# Shaping a minibinder for a Frankiaceae response regulator

The target is a putative two-component system response regulator from Frankiaceae.

Target sequence: MDADTVGLGRDDAVAPARGSSGTARSPDSPRRVVVVDDADGVRELLCLLLSTEPDFVVVGAAANGAEAIDEVVRTAPDLVLLDLAMPVLDGLGALPRIRRVAPYATVVIFTGFSEDALLDRVLALGADALLEKGLATGPLVDQLRRLCAARAPAAESP

Starting binder sequence: SLSDEELRERLRKIILRFFRYLIRAEEAGKDENFGLPEEVVVRHARRAKARGDLDGIVDYVRELVEKYKDHPEIYREFLDELEEFVEEARRQ

The predicted pose of the binder on its target:
């Protein structure tokens, strides 16, 4: 294994500069991500952004809740980044099913707006967090790292 | 010449600027006149790549430029910057 899987060479693993003290992860085992968003540009930008990070690999993408469920079953990801406002089957409709088929994945809601009651609702349906697209002025990827690390005790499904 | 990590960081900056641009455009206009055809995206999104090395990233960027070259709306400036990134990466 030459560690070319993620594109950060061995000294690139110095990436302690990412402020990732709470996100310890083997360089050989990137987090497998499914990105779900009906907005073409947003979905493609998220996939490309995550592809630039050595500790993430995008294994699937979907434009609605039904496709998201299929992709989660197919790929068994570590992280699902899920938009709520989608046609066909929205994220709230998909979330309980996604949690059922991926009991150990980190599921993060990523939405263009938020209201106070929304957070409680998505947590009750099985999400681990809600992040607002407009408030992502900080390092979005570092937030995702922290959320995945917070769930880490189930490093692999039994 | 730029190192692999410097090229990745340049690309991240391009991506994040356009991401913020798309979000701000949505917030400013309640009508989402982005002009993106949803049905086209569904099939292509399932091909998301698992490659994280620089060559794989450059190939992914080229695929995005090719897919969206006929969507001139808010993507035009983004595509121009991506093409500049591809040319810079080639000179390495």

All structures and binding effects here are computed rather than measured, and they may be mistaken.

## Helix 2 and the middle of helix 1

Round 1 makes the replacement E38V in the binder's second helix, and predicted affinity falls sharply. The original glutamate has no consistent partner on the target, and the valine variant cannot be placed reliably. The change removes a negative charge, but the contacts do not explain its cost. The starting binder remains the parent sequence, the one each new variant is built on and compared with.

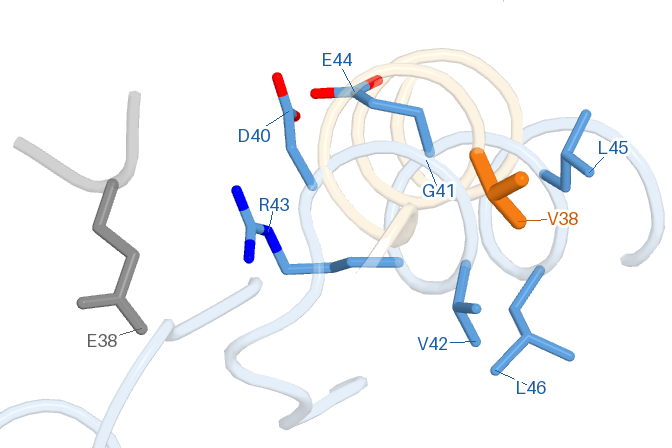
E38V overlaid on the parent's pose, with the old side chain in gray, the new one in orange and target residues D40 through L46 in blue. Each close-up shows one of several predicted models, with close polar atoms joined by dashes; the text counts only contacts that most of the models share.

Round 2 tries E38F at the same position, which is also predicted to weaken binding greatly. An aromatic ring takes the place of a glutamate with no stable contact, and no dependable model of the complex emerges. The cause is again unclear, and E38 stays.

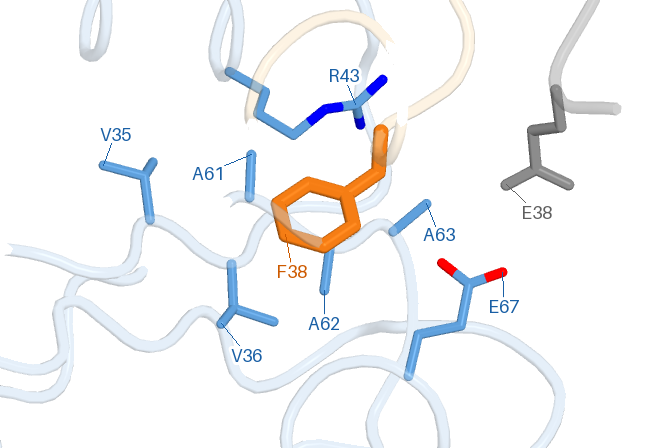
E38F overlaid on the parent's pose, near target R43, A61, A62, A63 and E67.

In round 3, F19M in helix 1 brings a large rise in predicted affinity. The phenylalanine lies against target V42, L45, L46 and F110, a hydrophobic patch. Methionine touches only L45 and L46 of that patch, while the neighboring binder residue F18 gains a contact with target L45. A flexible nonpolar chain may let the helix settle more comfortably than a rigid ring does. F19M joins the parent sequence.

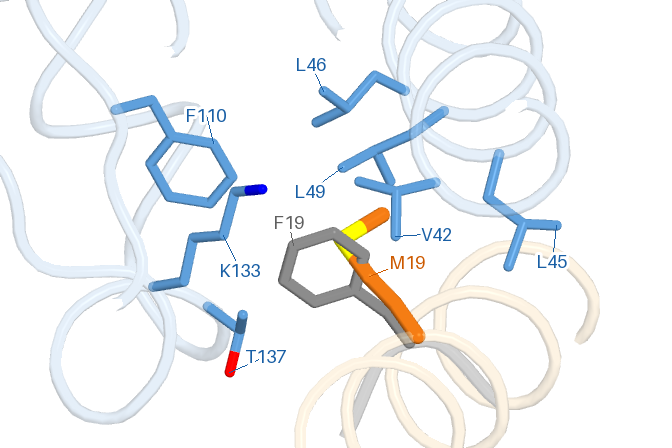
F19M among target V42, L45, L46, L49 and F110.

Round 4 moves one turn along helix 1 with I23R, and predicted affinity decreases steeply. Isoleucine rests against target K133, whereas the arginine variant has no well-defined binding position. Putting a positive charge beside a lysine is a plausible source of trouble. The parent sequence keeps I23.

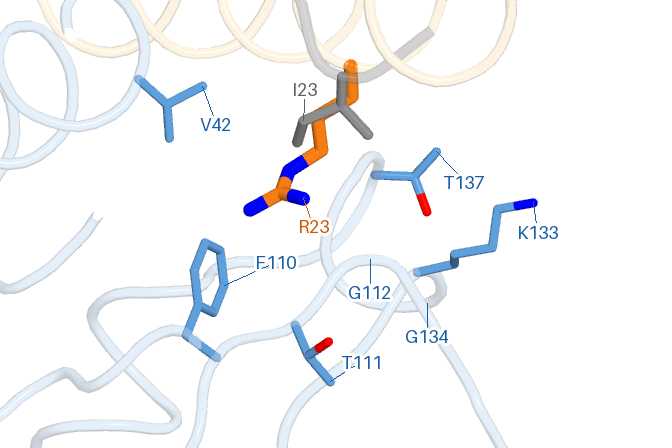
I23R with target F110, G112, K133 and T137.

With A45V in helix 2, round 5 leaves predicted affinity essentially unchanged. Alanine contacts target V58, and the larger valine meets target C47 instead. Elsewhere, binder E26 gains a salt bridge to target K133 but also approaches the negative charge of target D83. These exchanges may roughly cancel, and the replacement is not carried forward.

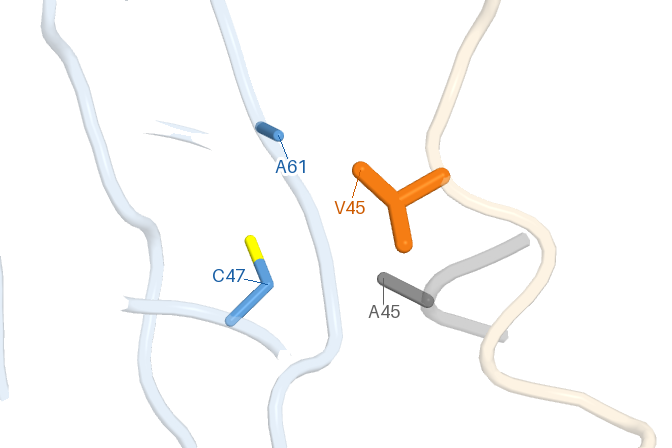
A45V near target C47 and A61, with the old binder overlaid on the new pose.

## The flanks of helix 1

Round 6 introduces R12E in helix 1, and predicted affinity falls a long way. The arginine lies along target L49, T52 and E53, hydrogen bonds to the backbone and side chain of T52, and forms a salt bridge with E53. The glutamate variant yields no trustworthy complex. It probably loses those polar links and sets one negative charge against another, so R12 is retained.

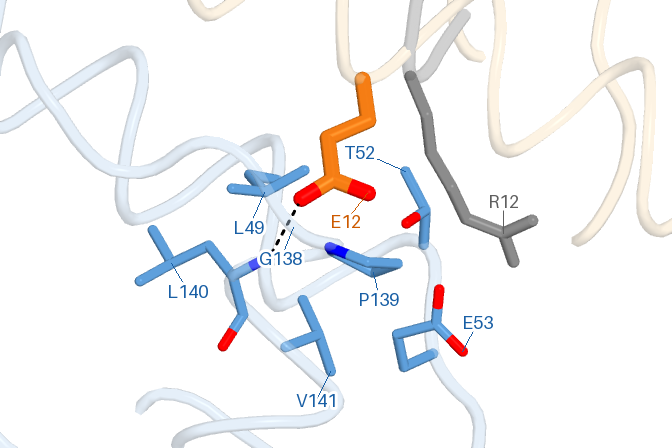
R12E beside target L49, T52 and E53.

Round 7 combines R12Y with N33F, in the loop after helix 1. The pair is predicted to weaken binding severely. Tyrosine cannot reproduce the arginine's salt bridge to target E53, and phenylalanine puts a bulky ring where asparagine only grazes target D40. The variant's placement is uncertain, and the loss cannot be assigned to either replacement alone. Neither is kept.

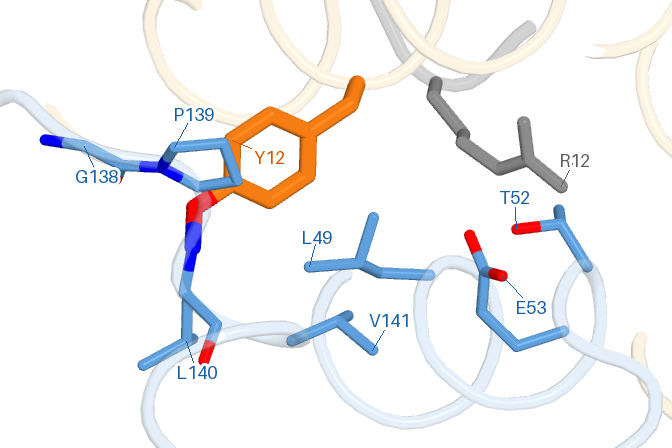
R12Y with target L49, T52, E53 and G138 through V141.

Predicted affinity drops sharply with L11Y, the helix 1 replacement in round 8. Leucine sits against target T52, but the tyrosine variant finds no reliable orientation. A longer, rigid side chain with a polar tip may fit this spot poorly, though there are no new contacts to confirm it. L11 remains.

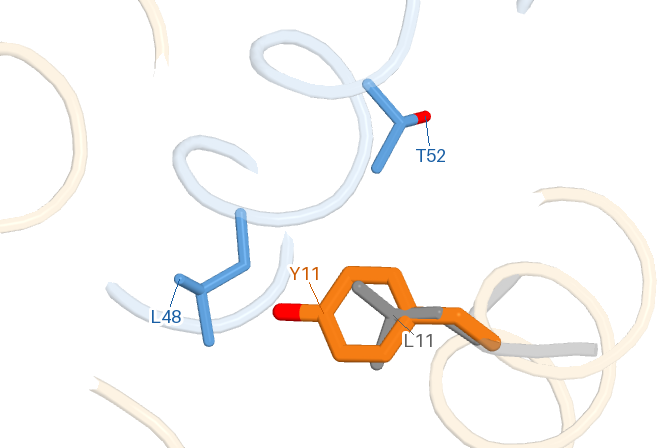
L11Y next to target L48 and T52.

Round 9 tests I23Q, and predicted affinity decreases. Glutamine still touches target K133, as isoleucine does, but binder L16 loses its contact with target L49. Together with the arginine result, this suggests that position 23 prefers a nonpolar side chain, perhaps to lie along the carbon stem of the lysine. Isoleucine stays in the parent sequence.

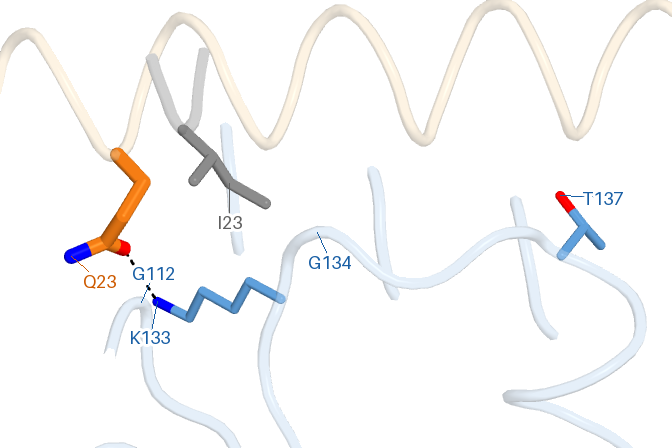
I23Q near target G112, K133, G134 and T137.

## Helices 2 and 3, and the contacts around target T52

Round 10 applies E38V to the parent sequence that now carries M19, and predicted affinity rises. In this parent, binder E38 contacts target A61 and A62 and hydrogen bonds to the backbone of target A63, but it also sits near the like charge of target E67. Valine gives up the hydrogen bond and nestles against target R43 and A61, probably benefiting from the removal of that repulsion.

The same replacement fares badly in round 1, where E38 has no settled contact. F19M is the only difference between the two parents, so it may alter how helix 2 meets the target. E38V is carried forward.

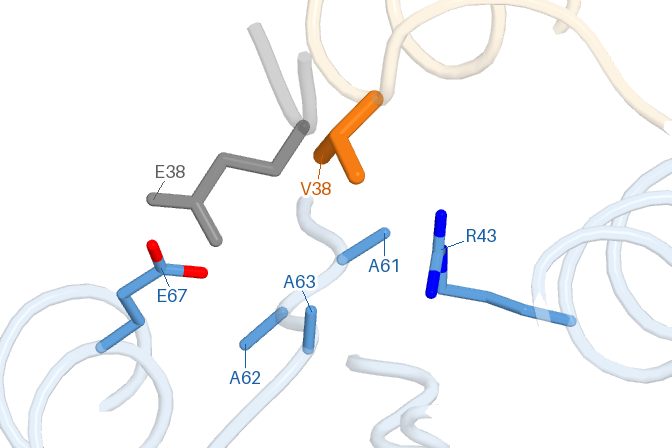
E38V with target R43, A61, A62, A63 and E67.

In round 11, Y60F in helix 3 is predicted to weaken binding greatly. Tyrosine contacts target E44 and L48, while phenylalanine, lacking the hydroxyl, keeps only L48. Binder V42 gains a contact with target V58, but binder R12 loses both its packing and its hydrogen bonds to target T52. That disturbance in helix 1 may account for much of the loss. The parent sequence is unchanged.

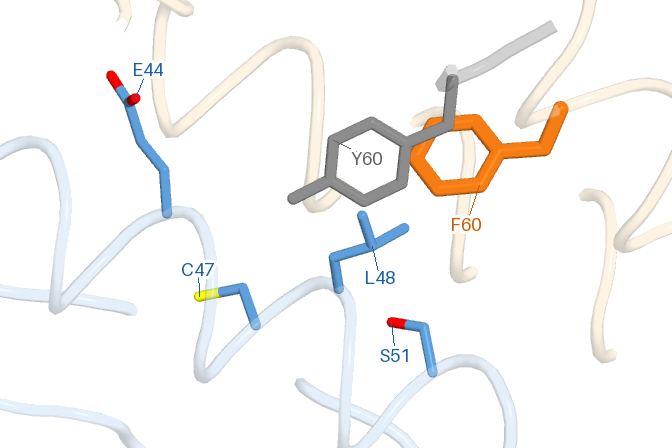
Y60F facing target E44, C47, L48 and S51.

Round 12 pairs R12A with M19G, both in helix 1, and predicted affinity plunges. Alanine cannot supply the arginine's polar links to target T52 and E53. Glycine leaves no side chain to cover target L45 and L46, and it also tends to destabilize helices. No credible bound arrangement is found, and either replacement could be responsible. Both are dropped.

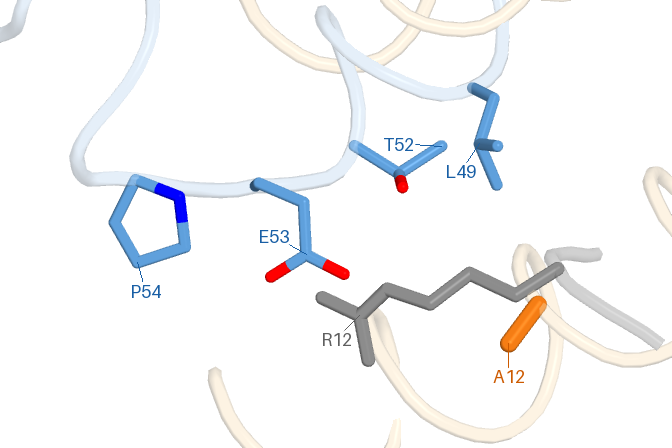
R12A overlaid on the parent's pose, beside target L49, T52, E53 and P54.

Round 13 makes R46Q in helix 2, and predicted affinity holds about level. Arginine and glutamine each just brush target V58 and V59, so the positive charge seems to contribute little here. The parent sequence keeps its arginine.

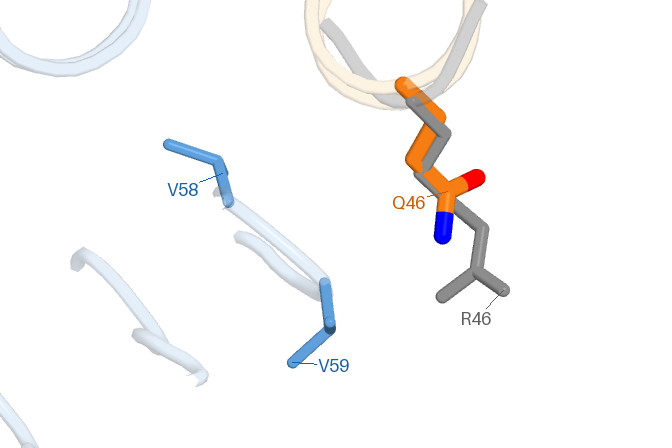
R46Q near target V58 and V59.

For round 14, R12K in helix 1 comes with K49R in helix 2, and predicted affinity falls. Lysine at position 12 retains the contacts with target L49, T52 and E53, including the salt bridge, but lacks the hydrogen bonds to T52. Arginine at position 49 still lies against target P30 and V57, yet loses the hydrogen bond to the backbone of target P54. Both replacements conserve charge, which points to hydrogen-bond geometry as the problem at one site or both. Neither is adopted.

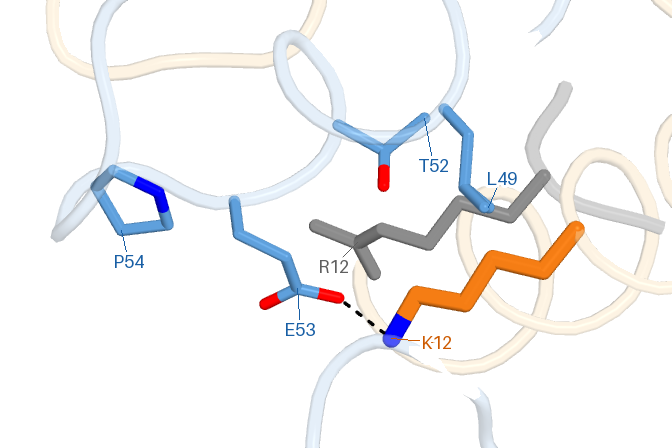
R12K with target L49, T52, E53 and P54.

## Binder position 60 and the face of helix 2

Round 15 combines R46I with Y60F, and together they are predicted to strengthen binding. Isoleucine makes only a glancing contact with target V58, where arginine skims V58 and V59. The ring at position 60 shifts from target E44 and L48 to target C47, L48 and S51. In the binder loop, N33 now rests on target D40 and hydrogen bonds to the backbones of target D38 and D40. Meanwhile, binder L11, F34 and L36 lose their packing against target T52, G41 and E44, respectively.

Y60F alone is costly in round 11, so its effect appears to depend on position 46. The faint contact made by I46 does not explain why. Both replacements enter the parent sequence.

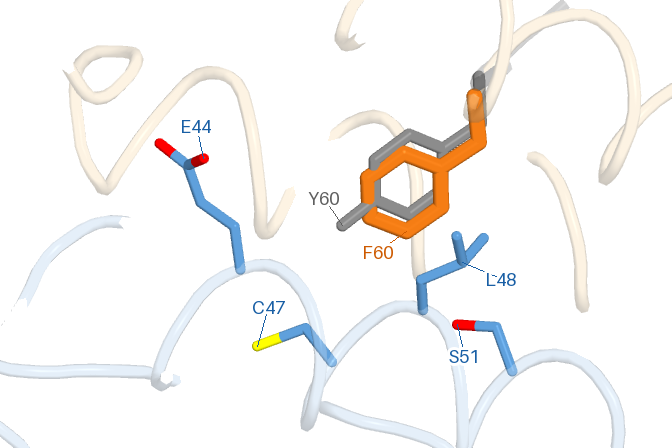
Y60F alongside target E44, C47, L48 and S51.

Round 16 brings V42K in helix 2 together with F60Y, and predicted affinity decreases sharply. Binder V42 lies against target G60 and A61, whereas lysine reaches to target E71 and forms a salt bridge. Tyrosine keeps the contact with target L48 and hydrogen bonds to target E44, but leaves target C47 and S51.

Binder L11, R20 and F78 pick up contacts, while binder M19 loses touch with target V42 and binder N33 loses its hydrogen bonds to the target backbone. The new interactions apparently do not repay what is lost, and the pair is set aside.

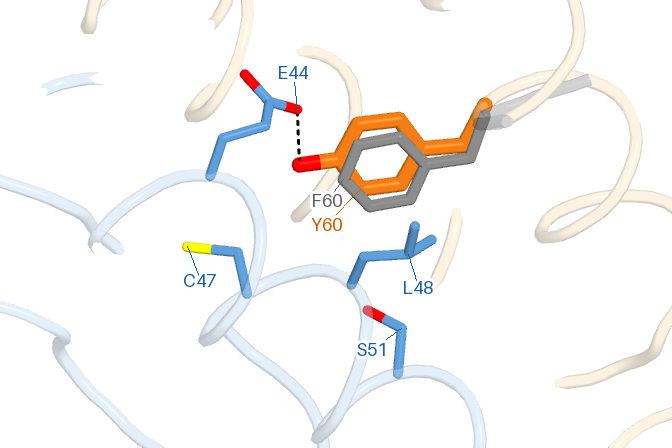
F60Y facing target E44, C47, L48 and S51.

Round 17 tests F60Y alone, and predicted affinity falls. Phenylalanine spans target C47, L48 and S51, but tyrosine touches only L48. Binder L11 regains target T52, while binder M19 loses target V42 and binder E26 nears the like charge of target D37. With I46 present, phenylalanine is therefore preferred, perhaps because it fits more fully against the target helix. The steeper loss in round 16 suggests that V42K adds a cost of its own. F60 stays.

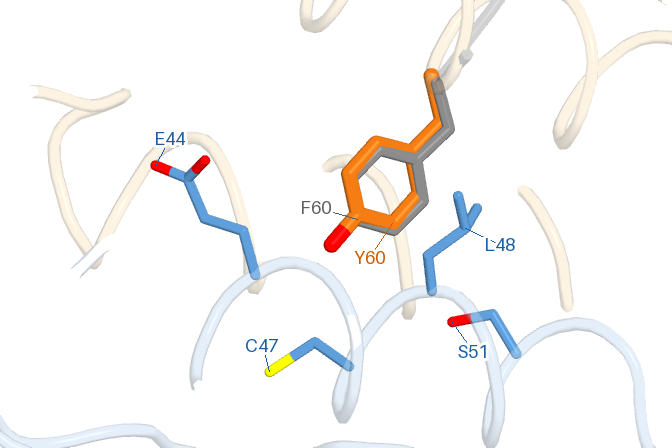
F60Y with target E44, C47, L48 and S51.

## The interface as a whole

The best design is the round 15 variant, which carries F19M, E38V, R46I and Y60F. Its predicted affinity is far higher than that of the starting binder, and its interface is modelled with confidence.

Final binder sequence: SLSDEELRERLRKIILRFMRYLIRAEEAGKDENFGLPVEVVVRHAIRAKARGDLDGIVDFVRELVEKYKDHPEIYREFLDELEEFVEEARRQ

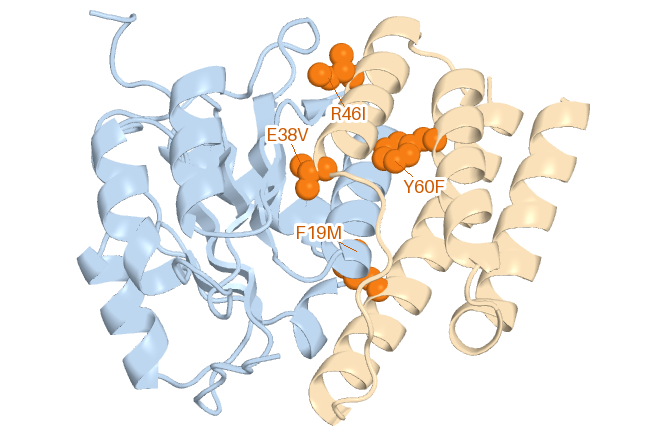
The final complex, with the target in pale blue, the binder in pale orange and the side chains that differ from the start as orange spheres.

The predictions favor a binder that covers the target helix from G41 to T52 with mostly nonpolar side chains. Binder I15, L16, F18, M19 and L22 do this from helix 1, joined by V41 from helix 2 and I57, F60, V61 and L64 from helix 3. Flexible methionine is preferred to phenylalanine at position 19, leucine to tyrosine at 11, and isoleucine to glutamine or arginine at 23.

At binder position 12, the models favor arginine, which combines a salt bridge to target E53 with hydrogen bonds to target T52. Every variant lacking it has lower predicted affinity, although only R12E tests the position alone. Binder N33 and K49 add hydrogen bonds to the target backbone at the edges of the site.

On helix 2, the predictions favor valines at binder positions 38 and 42, near target A61, while position 45 accepts alanine or valine. Some preferences depend on context: V38 is favored with M19 but not F19, and F60 with I46 but not R46. The models argue against placing a negative charge opposite target E53 or a positive one beside target K133, and against trading the compact nonpolar contact of binder V42 for a salt bridge.